Interviewer: The starting design is a nanobody against a DUF4188 domain-containing protein from a Candidatus Bathyarchaeota archaeon.

Target sequence: MKVVFDGYWIWLLSEEKPSYRITGKYLFFSEDMDRLIRIATNEIENHGFHRAKVNLHLLEGQTEHVLCLYYMDDSRKHELAERNRQEYGVKYRYWKSDEATLKGQYSKEFLNKLTEFERKHFTSRKNHHVRPKSRRIER

Starting binder: QVQLQESGGGLVQAGGSLRLSCAASGNISSIIWMGWYRQAPGKEREFVAGIPRRTALYADSVKGRFTISRDNAKNTVYLQMNSLKPEDTAVYYCAAYDVATRQTYWGQGTQVTVSS

Modelled complex:
């Protein structure tokens, strides 16, 4: 598993790149960031997910961290709901299409670890200039 | 501003151990994660280990051999490197992210050389 720190986001990436196009994500919420990191790790290592992120810093007005578990469609929503009920026990949202993902900032390091399909999803879908005008993670 | 001071690099035979240290100083109240990266000559810098709070995370190539730990009282992270291999030879960099400045701060790097 590869790990990329991108500002206050941490990305968890499988070594094997997905053969599918990401179109959205499943959402898990907890006050305990470490629990969300363990969920992401388990889903990537044992359950055929490839890309996840967790915020390491709560924005104003928020009391919970979020895990975004990326996938090609909503076909796994019931599987994740069941695993959450049996193993994780956190707040879970079935599926969110990825229209909101483009509001985040992505480092060059993160984008370079993606496939061409994945990179286009994160860089050009909603905002053709995708990367914020501010400098990404330098170096 | 955040300053990172690394120590503990050196030359070691394959199968040996080293312990790296990184002490953070300055305006450190807004640091939300610390970790270790490495860069071998002619290669891209790669993640080694990180500890955003209590959960340690490792690159697959070092899992089971390296251990990251944190001393919050000293604002210091450690990297215990066991069962070292020649492919672990690199400059090791400490990194920390400060949410207040929105910047990643880097140490100067410490050379680790593993001879066969």

How does it sit?

Designer: With each chain numbered sequentially, the binder's CDR2 lays L57 against the target's V3, L12 and I37, while R54 and T55 engage target D34. Binder W33 in CDR1 meets target F5, and Y97 in CDR3 rests on target G7 and Y8. The framework adds a salt bridge from K63 to target E45. These structures, and every verdict on whether an edit helps, hurts or changes nothing, are computed rather than measured.

Interviewer: What happens with L to D at position 57 and A to I at position 59, in CDR2?

Designer: The pair is expected to hurt badly, and no reliable pose emerges. Binder A59 only grazes target M1, whereas L57 occupies a hydrophobic patch. Burying a charge there is probably costly, though this step cannot separate the edits.

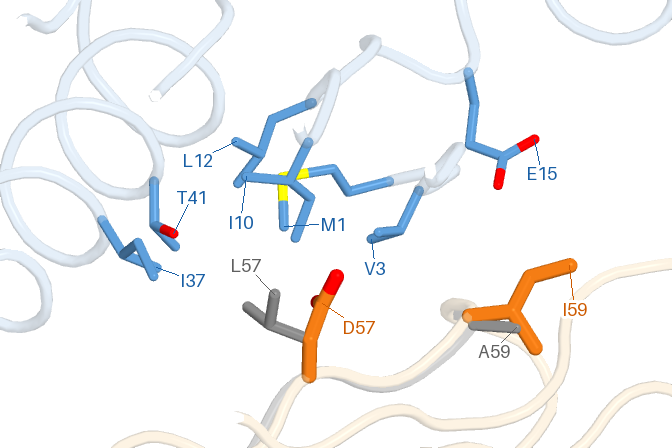
L to D at position 57 and A to I at position 59, overlaid on the earlier pose near target M1, V3, L12 and I37, with old side chains gray, new ones orange and target residues blue. These views use one predicted model apiece and draw its polar contacts as dashes; the text counts only contacts that most of the models share.

Interviewer: And R to Y at position 53, in CDR2, with Y to Q at position 97?

Designer: Predicted binding is about the same, so the start remains the working design. Binder residue 53 moves from target M33 to D34, and residue 97 trades target G7 and Y8 for F5 and L56. Gains and losses may balance.

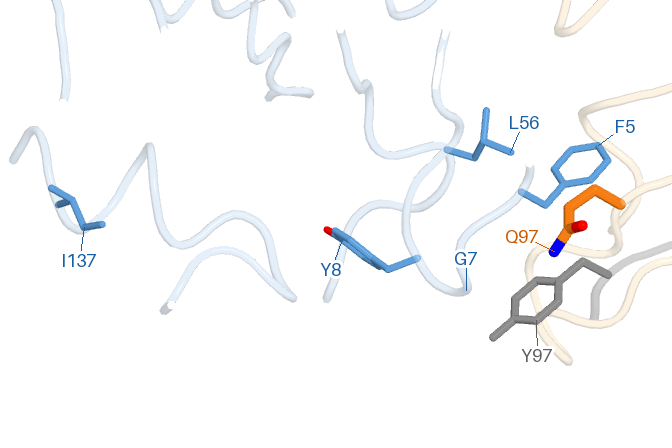
Y to Q at position 97, with target F5, G7, Y8 and L56.

Interviewer: What about L to R at position 57?

Designer: That variant is far less likely to bind, by the model, and has no dependable pose. With just one edit, the loss traces to position 57. A long, charged arginine presumably suits the target's nonpolar V3, L12 and I37 poorly.

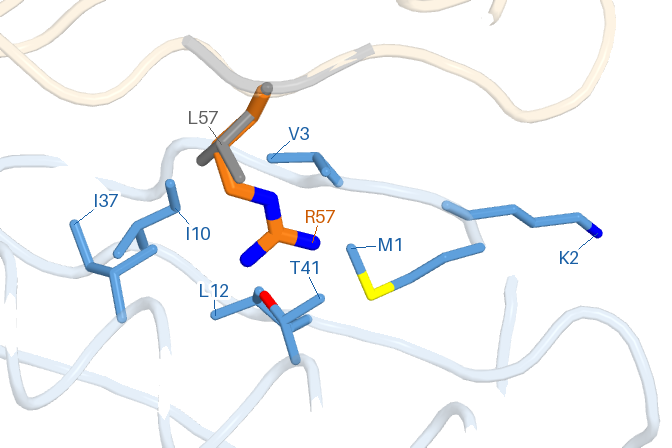
L to R at position 57, overlaid on the earlier pose beside target V3, L12 and I37.

Interviewer: How does I to V at position 32, in CDR1, fare?

Designer: It makes little predicted difference and is not kept. Valine is one carbon smaller but still touches target L56, so that carbon seems dispensable.

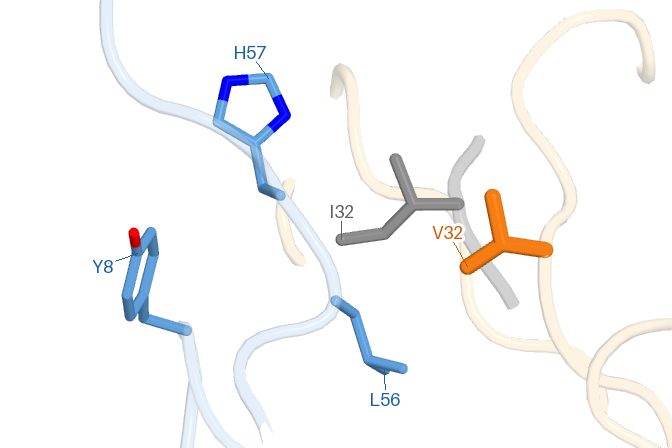
I to V at position 32, with target Y8, L56 and H57.

Interviewer: Take T to N at position 55, with V to I at position 99 in CDR3.

Designer: By the model, binding becomes much less likely. In the working design, T55 hydrogen-bonds to target D34 and leans on I37, while V99 touches target H57. Asparagine may not reproduce threonine's mix of hydroxyl and methyl, but the variant has no trustworthy pose, and either edit could be responsible.

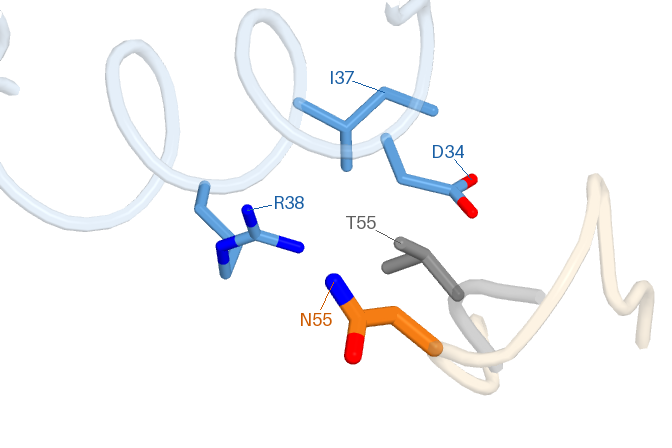
T to N at position 55, with target D34, I37 and R38.

Interviewer: What does L to S at position 57 do?

Designer: It is expected to hurt severely, leaving no convincing pose. Serine is uncharged, so charge cannot be the whole problem here. Small and polar, it probably cannot cover target V3, L12 and I37 as leucine does.

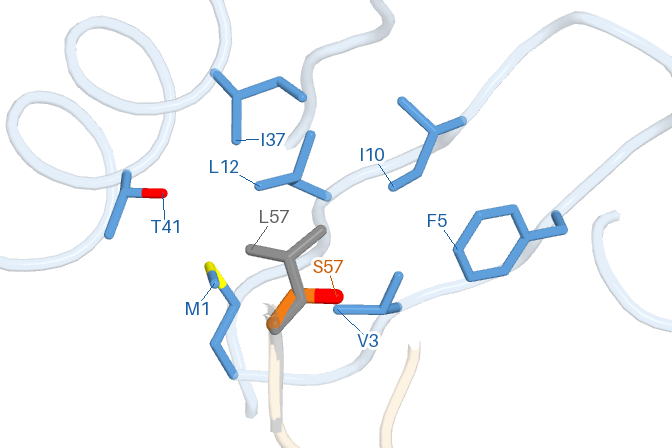
L to S at position 57, overlaid on the earlier pose near target V3, L12 and I37.

Interviewer: And T to D at position 55 with Y to I at position 58, both in CDR2?

Designer: This step is expected to hurt. Binder D55 gains a salt bridge to target R38, but loses threonine's hydrogen bonds to target D34 and brings a like charge close to it. Binder residue 58 stays peripheral, brushing target E45 instead of M1. The pose shifts, and binder L57 leaves target V3. Repulsion is a plausible cause, though neither edit is isolated.

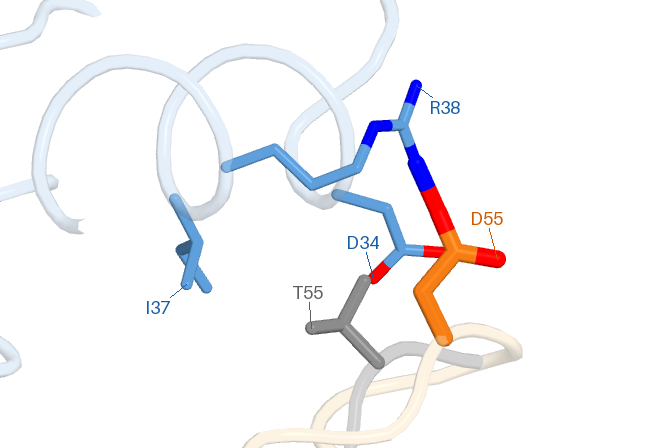
T to D at position 55, with target D34, I37 and R38.

Interviewer: What comes of R to M at position 53 and L to Y at position 57?

Designer: The model makes this variant far less likely to bind and cannot place it reliably. Tyrosine may be too bulky for leucine's place against target V3, L12 and I37, but replacing binder R53, which rests on target M33, could also contribute.

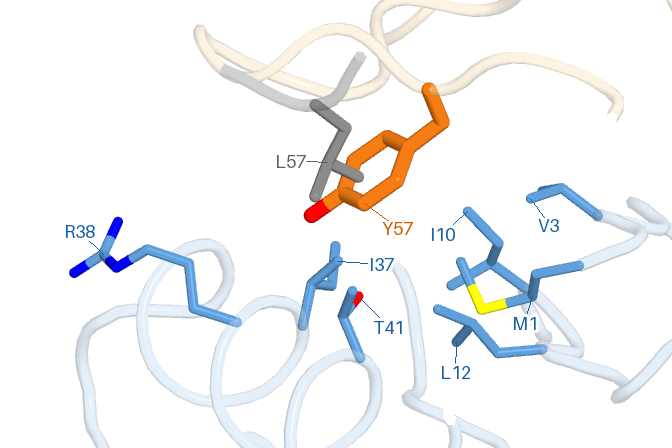
L to Y at position 57, with target V3, L12, I37 and T41.

Interviewer: How about P to V at position 52, in CDR2, and R to A at position 102, in CDR3?

Designer: Together they are expected to help, and both enter the working design. Binder V52 keeps proline's contact with target I37 and also reaches I10. A102 grazes target G7, where arginine has no steady partner. Elsewhere, binder I32 meets target M33, binder R53 forms a salt bridge to target D34, and binder V99 touches target Y8. Better hydrophobic fit or the removal of a bulky charge could explain it, so neither edit gets sole credit.

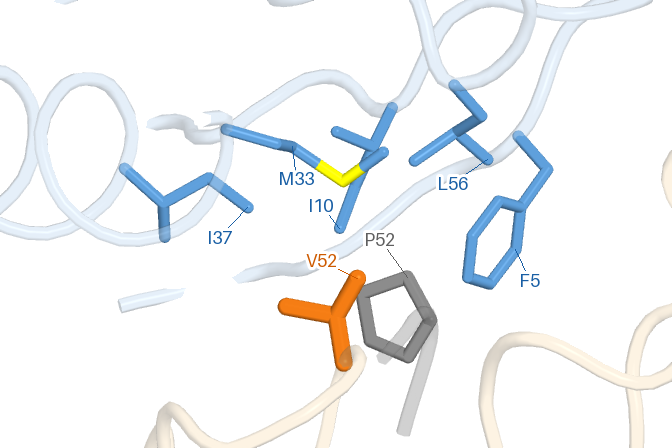
P to V at position 52, with target I10, M33 and I37.

Interviewer: What about W to S at position 33?

Designer: Predicted binding holds roughly level, and the working design keeps tryptophan. Serine still touches target F5 but gives up I10, while binder A102 settles against target G7. The large ring appears not to be essential.

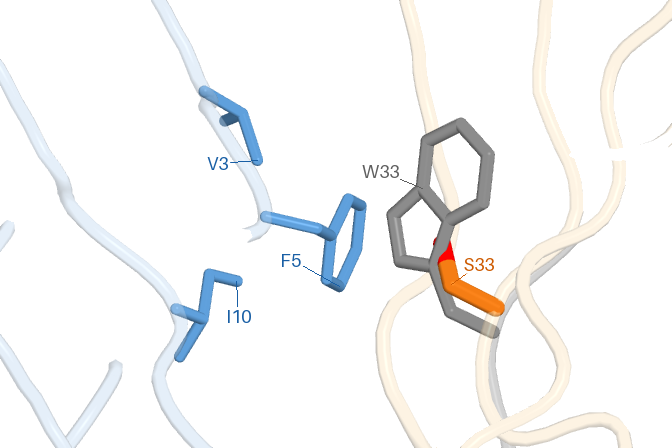
W to S at position 33, with target V3, F5 and I10.

Interviewer: And Y to R at position 97?

Designer: The result is more likely to bind, by the model, and becomes the working design. Going into this step, tyrosine touches target F5 and L56 and hydrogen-bonds to the G7 backbone. Arginine keeps F5 and that bond, but not L56. Binder A102 now lies against target G7 and Y8, while binder I32 and V99 lose target L56 and Y8 respectively. CDR3 may sit better, but the contacts do not clearly explain the gain.

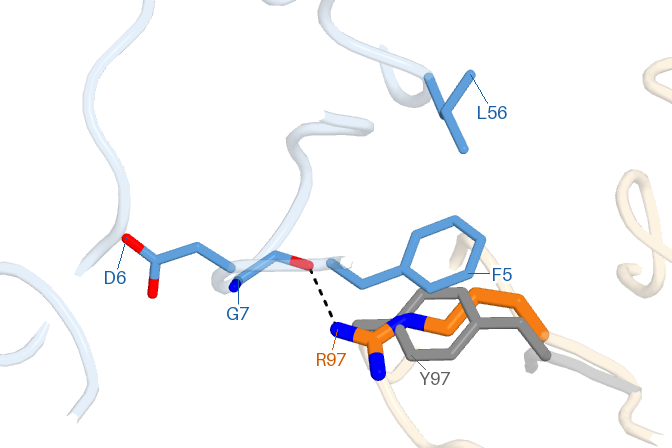
Y to R at position 97, with target F5, D6, G7 and L56.

Interviewer: What follows from R to N at position 54 and T to R at position 55?

Designer: They are expected to hurt greatly, with no credible pose. In the working design, both positions make backbone hydrogen bonds with target D34. Binder R54 adds a salt bridge to it, and T55 also hydrogen-bonds to target D34 and R38. The pair probably disrupts this network, and the new arginine may repel target R38.

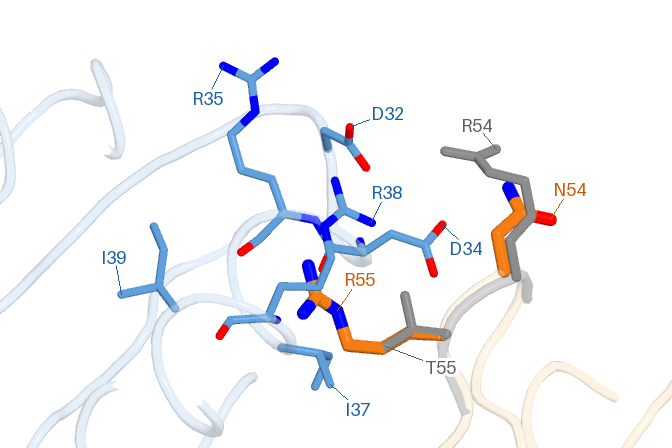
R to N at position 54 and T to R at position 55, overlaid on the earlier pose near target D32, D34 and R38.

Interviewer: How does A to P at position 59 turn out?

Designer: Binding is less likely, by the model. Either residue only skims target M1 and E15, but with proline, binder L57 loses target L12 and binder D60 loses its hydrogen bond to the target's M1 backbone. Proline's constrained backbone may disturb its neighbours.

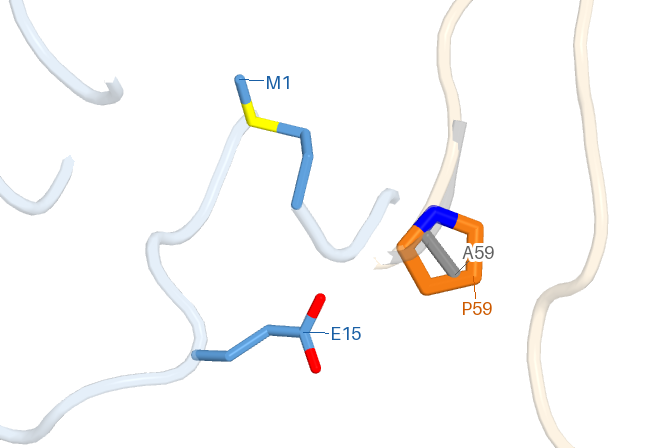
A to P at position 59, with target M1 and E15.

Interviewer: And R to I at position 53?

Designer: That edit is expected to hurt a great deal. The side chain's contact moves from target M33 to D34. A nonpolar group beside a carboxylate is a poor match, yet tyrosine makes the same switch in an earlier paired step without a net penalty. The contacts alone do not explain so large a drop.

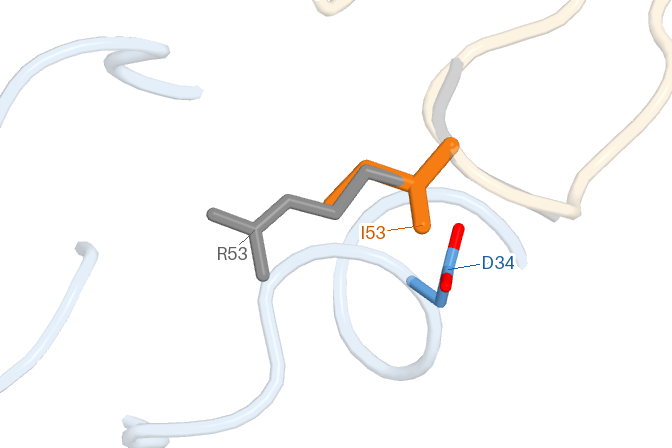
R to I at position 53, with the old binder overlaid on the new pose beside target D34.

Interviewer: What about R to H at position 54?

Designer: It is about as likely to bind, by the model, so arginine stays. Histidine keeps the backbone hydrogen bond to target D34 and replaces the salt bridge with a hydrogen bond and close contact. A polar partner for D34 seems sufficient here.

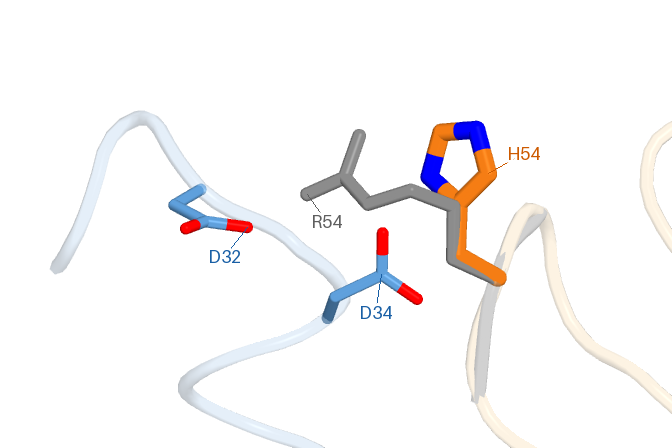
R to H at position 54, with target D32 and D34.

Interviewer: What does R to T at position 97 do?

Designer: It leaves the design much less likely to bind, by the model. Threonine still touches target F5 but lacks the bond to the G7 backbone, perhaps being too short. Binder V99 gains target H57, but binder I32, T55 and A102 lose target M33, R38 and Y8 respectively, suggesting effects across all three loops.

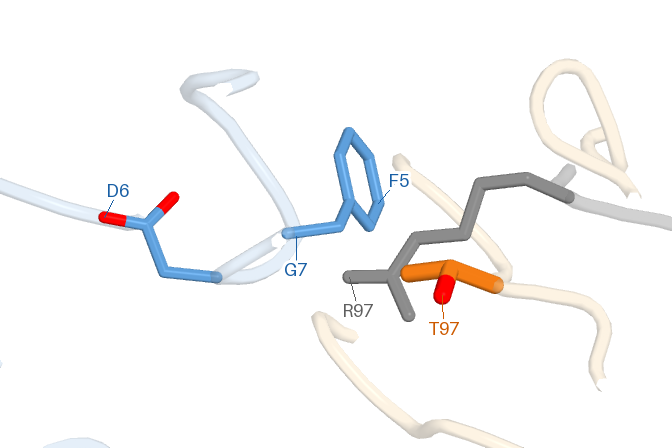
R to T at position 97, with target F5, D6 and G7.

Interviewer: And V to H at position 52 with R to F at position 97?

Designer: The combination is expected to hurt and is not carried forward. Binder H52 keeps target I37, adds M33 and hydrogen-bonds to D34, but binder R54 loses its own bonds to D34. Binder F97 touches target F5 and L56, yet its ring has no donor for the G7 backbone. Either polar loss might outweigh the added packing.

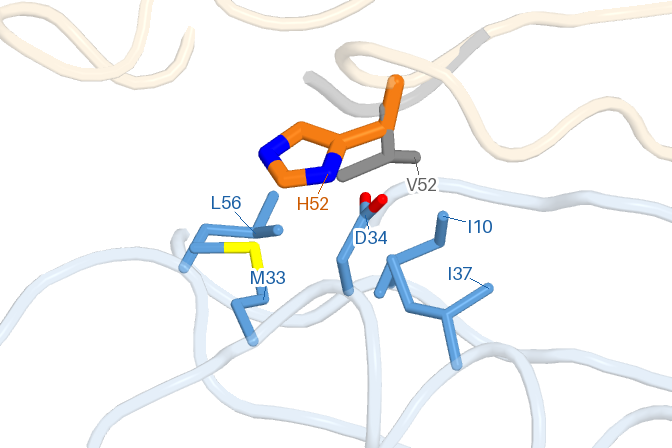
V to H at position 52, with target M33, D34 and I37.

Interviewer: Which design comes out best overall?

Designer: The one with P to V at position 52, Y to R at position 97 and R to A at position 102. By the model, it is far more likely to bind than the start, and its interface is predicted with confidence.

Final binder: QVQLQESGGGLVQAGGSLRLSCAASGNISSIIWMGWYRQAPGKEREFVAGIVRRTALYADSVKGRFTISRDNAKNTVYLQMNSLKPEDTAVYYCAARDVATAQTYWGQGTQVTVSS

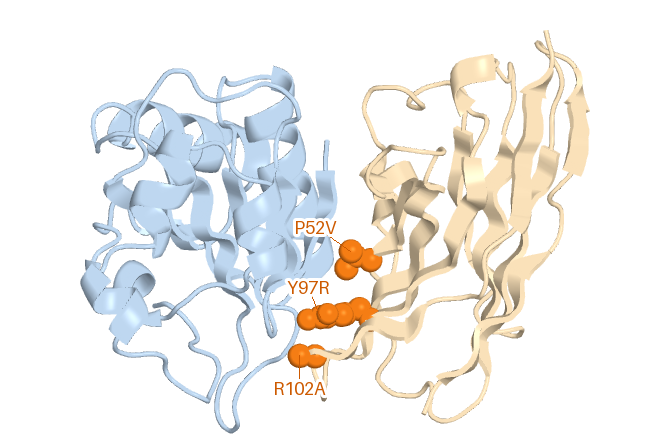
The final complex, with the target pale blue, the binder pale orange and the side chains that differ from the start as orange spheres.

Interviewer: So what does this target want from a binder?

Designer: The predictions favor leucine at binder position 57, against target V3, L12, I37 and T41. Around target D34 and R38, they favor threonine at 55 and a polar partner, arginine or histidine, at 54. They prefer arginine to isoleucine at 53, beside target M33. At 97, arginine does best, lying on target F5 and bonding to the G7 backbone. Valine at 52, on target I37, and alanine at 102, on target G7 and Y8, are favored as a pair. Binder positions 32 and 33 tolerate the smaller residues tried.

The predictions argue against charged or small polar side chains at 57, proline at 59 and threonine at 97. On evidence from paired edits only, they also discourage tyrosine at 57, replacing T55, and combining histidine at 52 with phenylalanine at 97.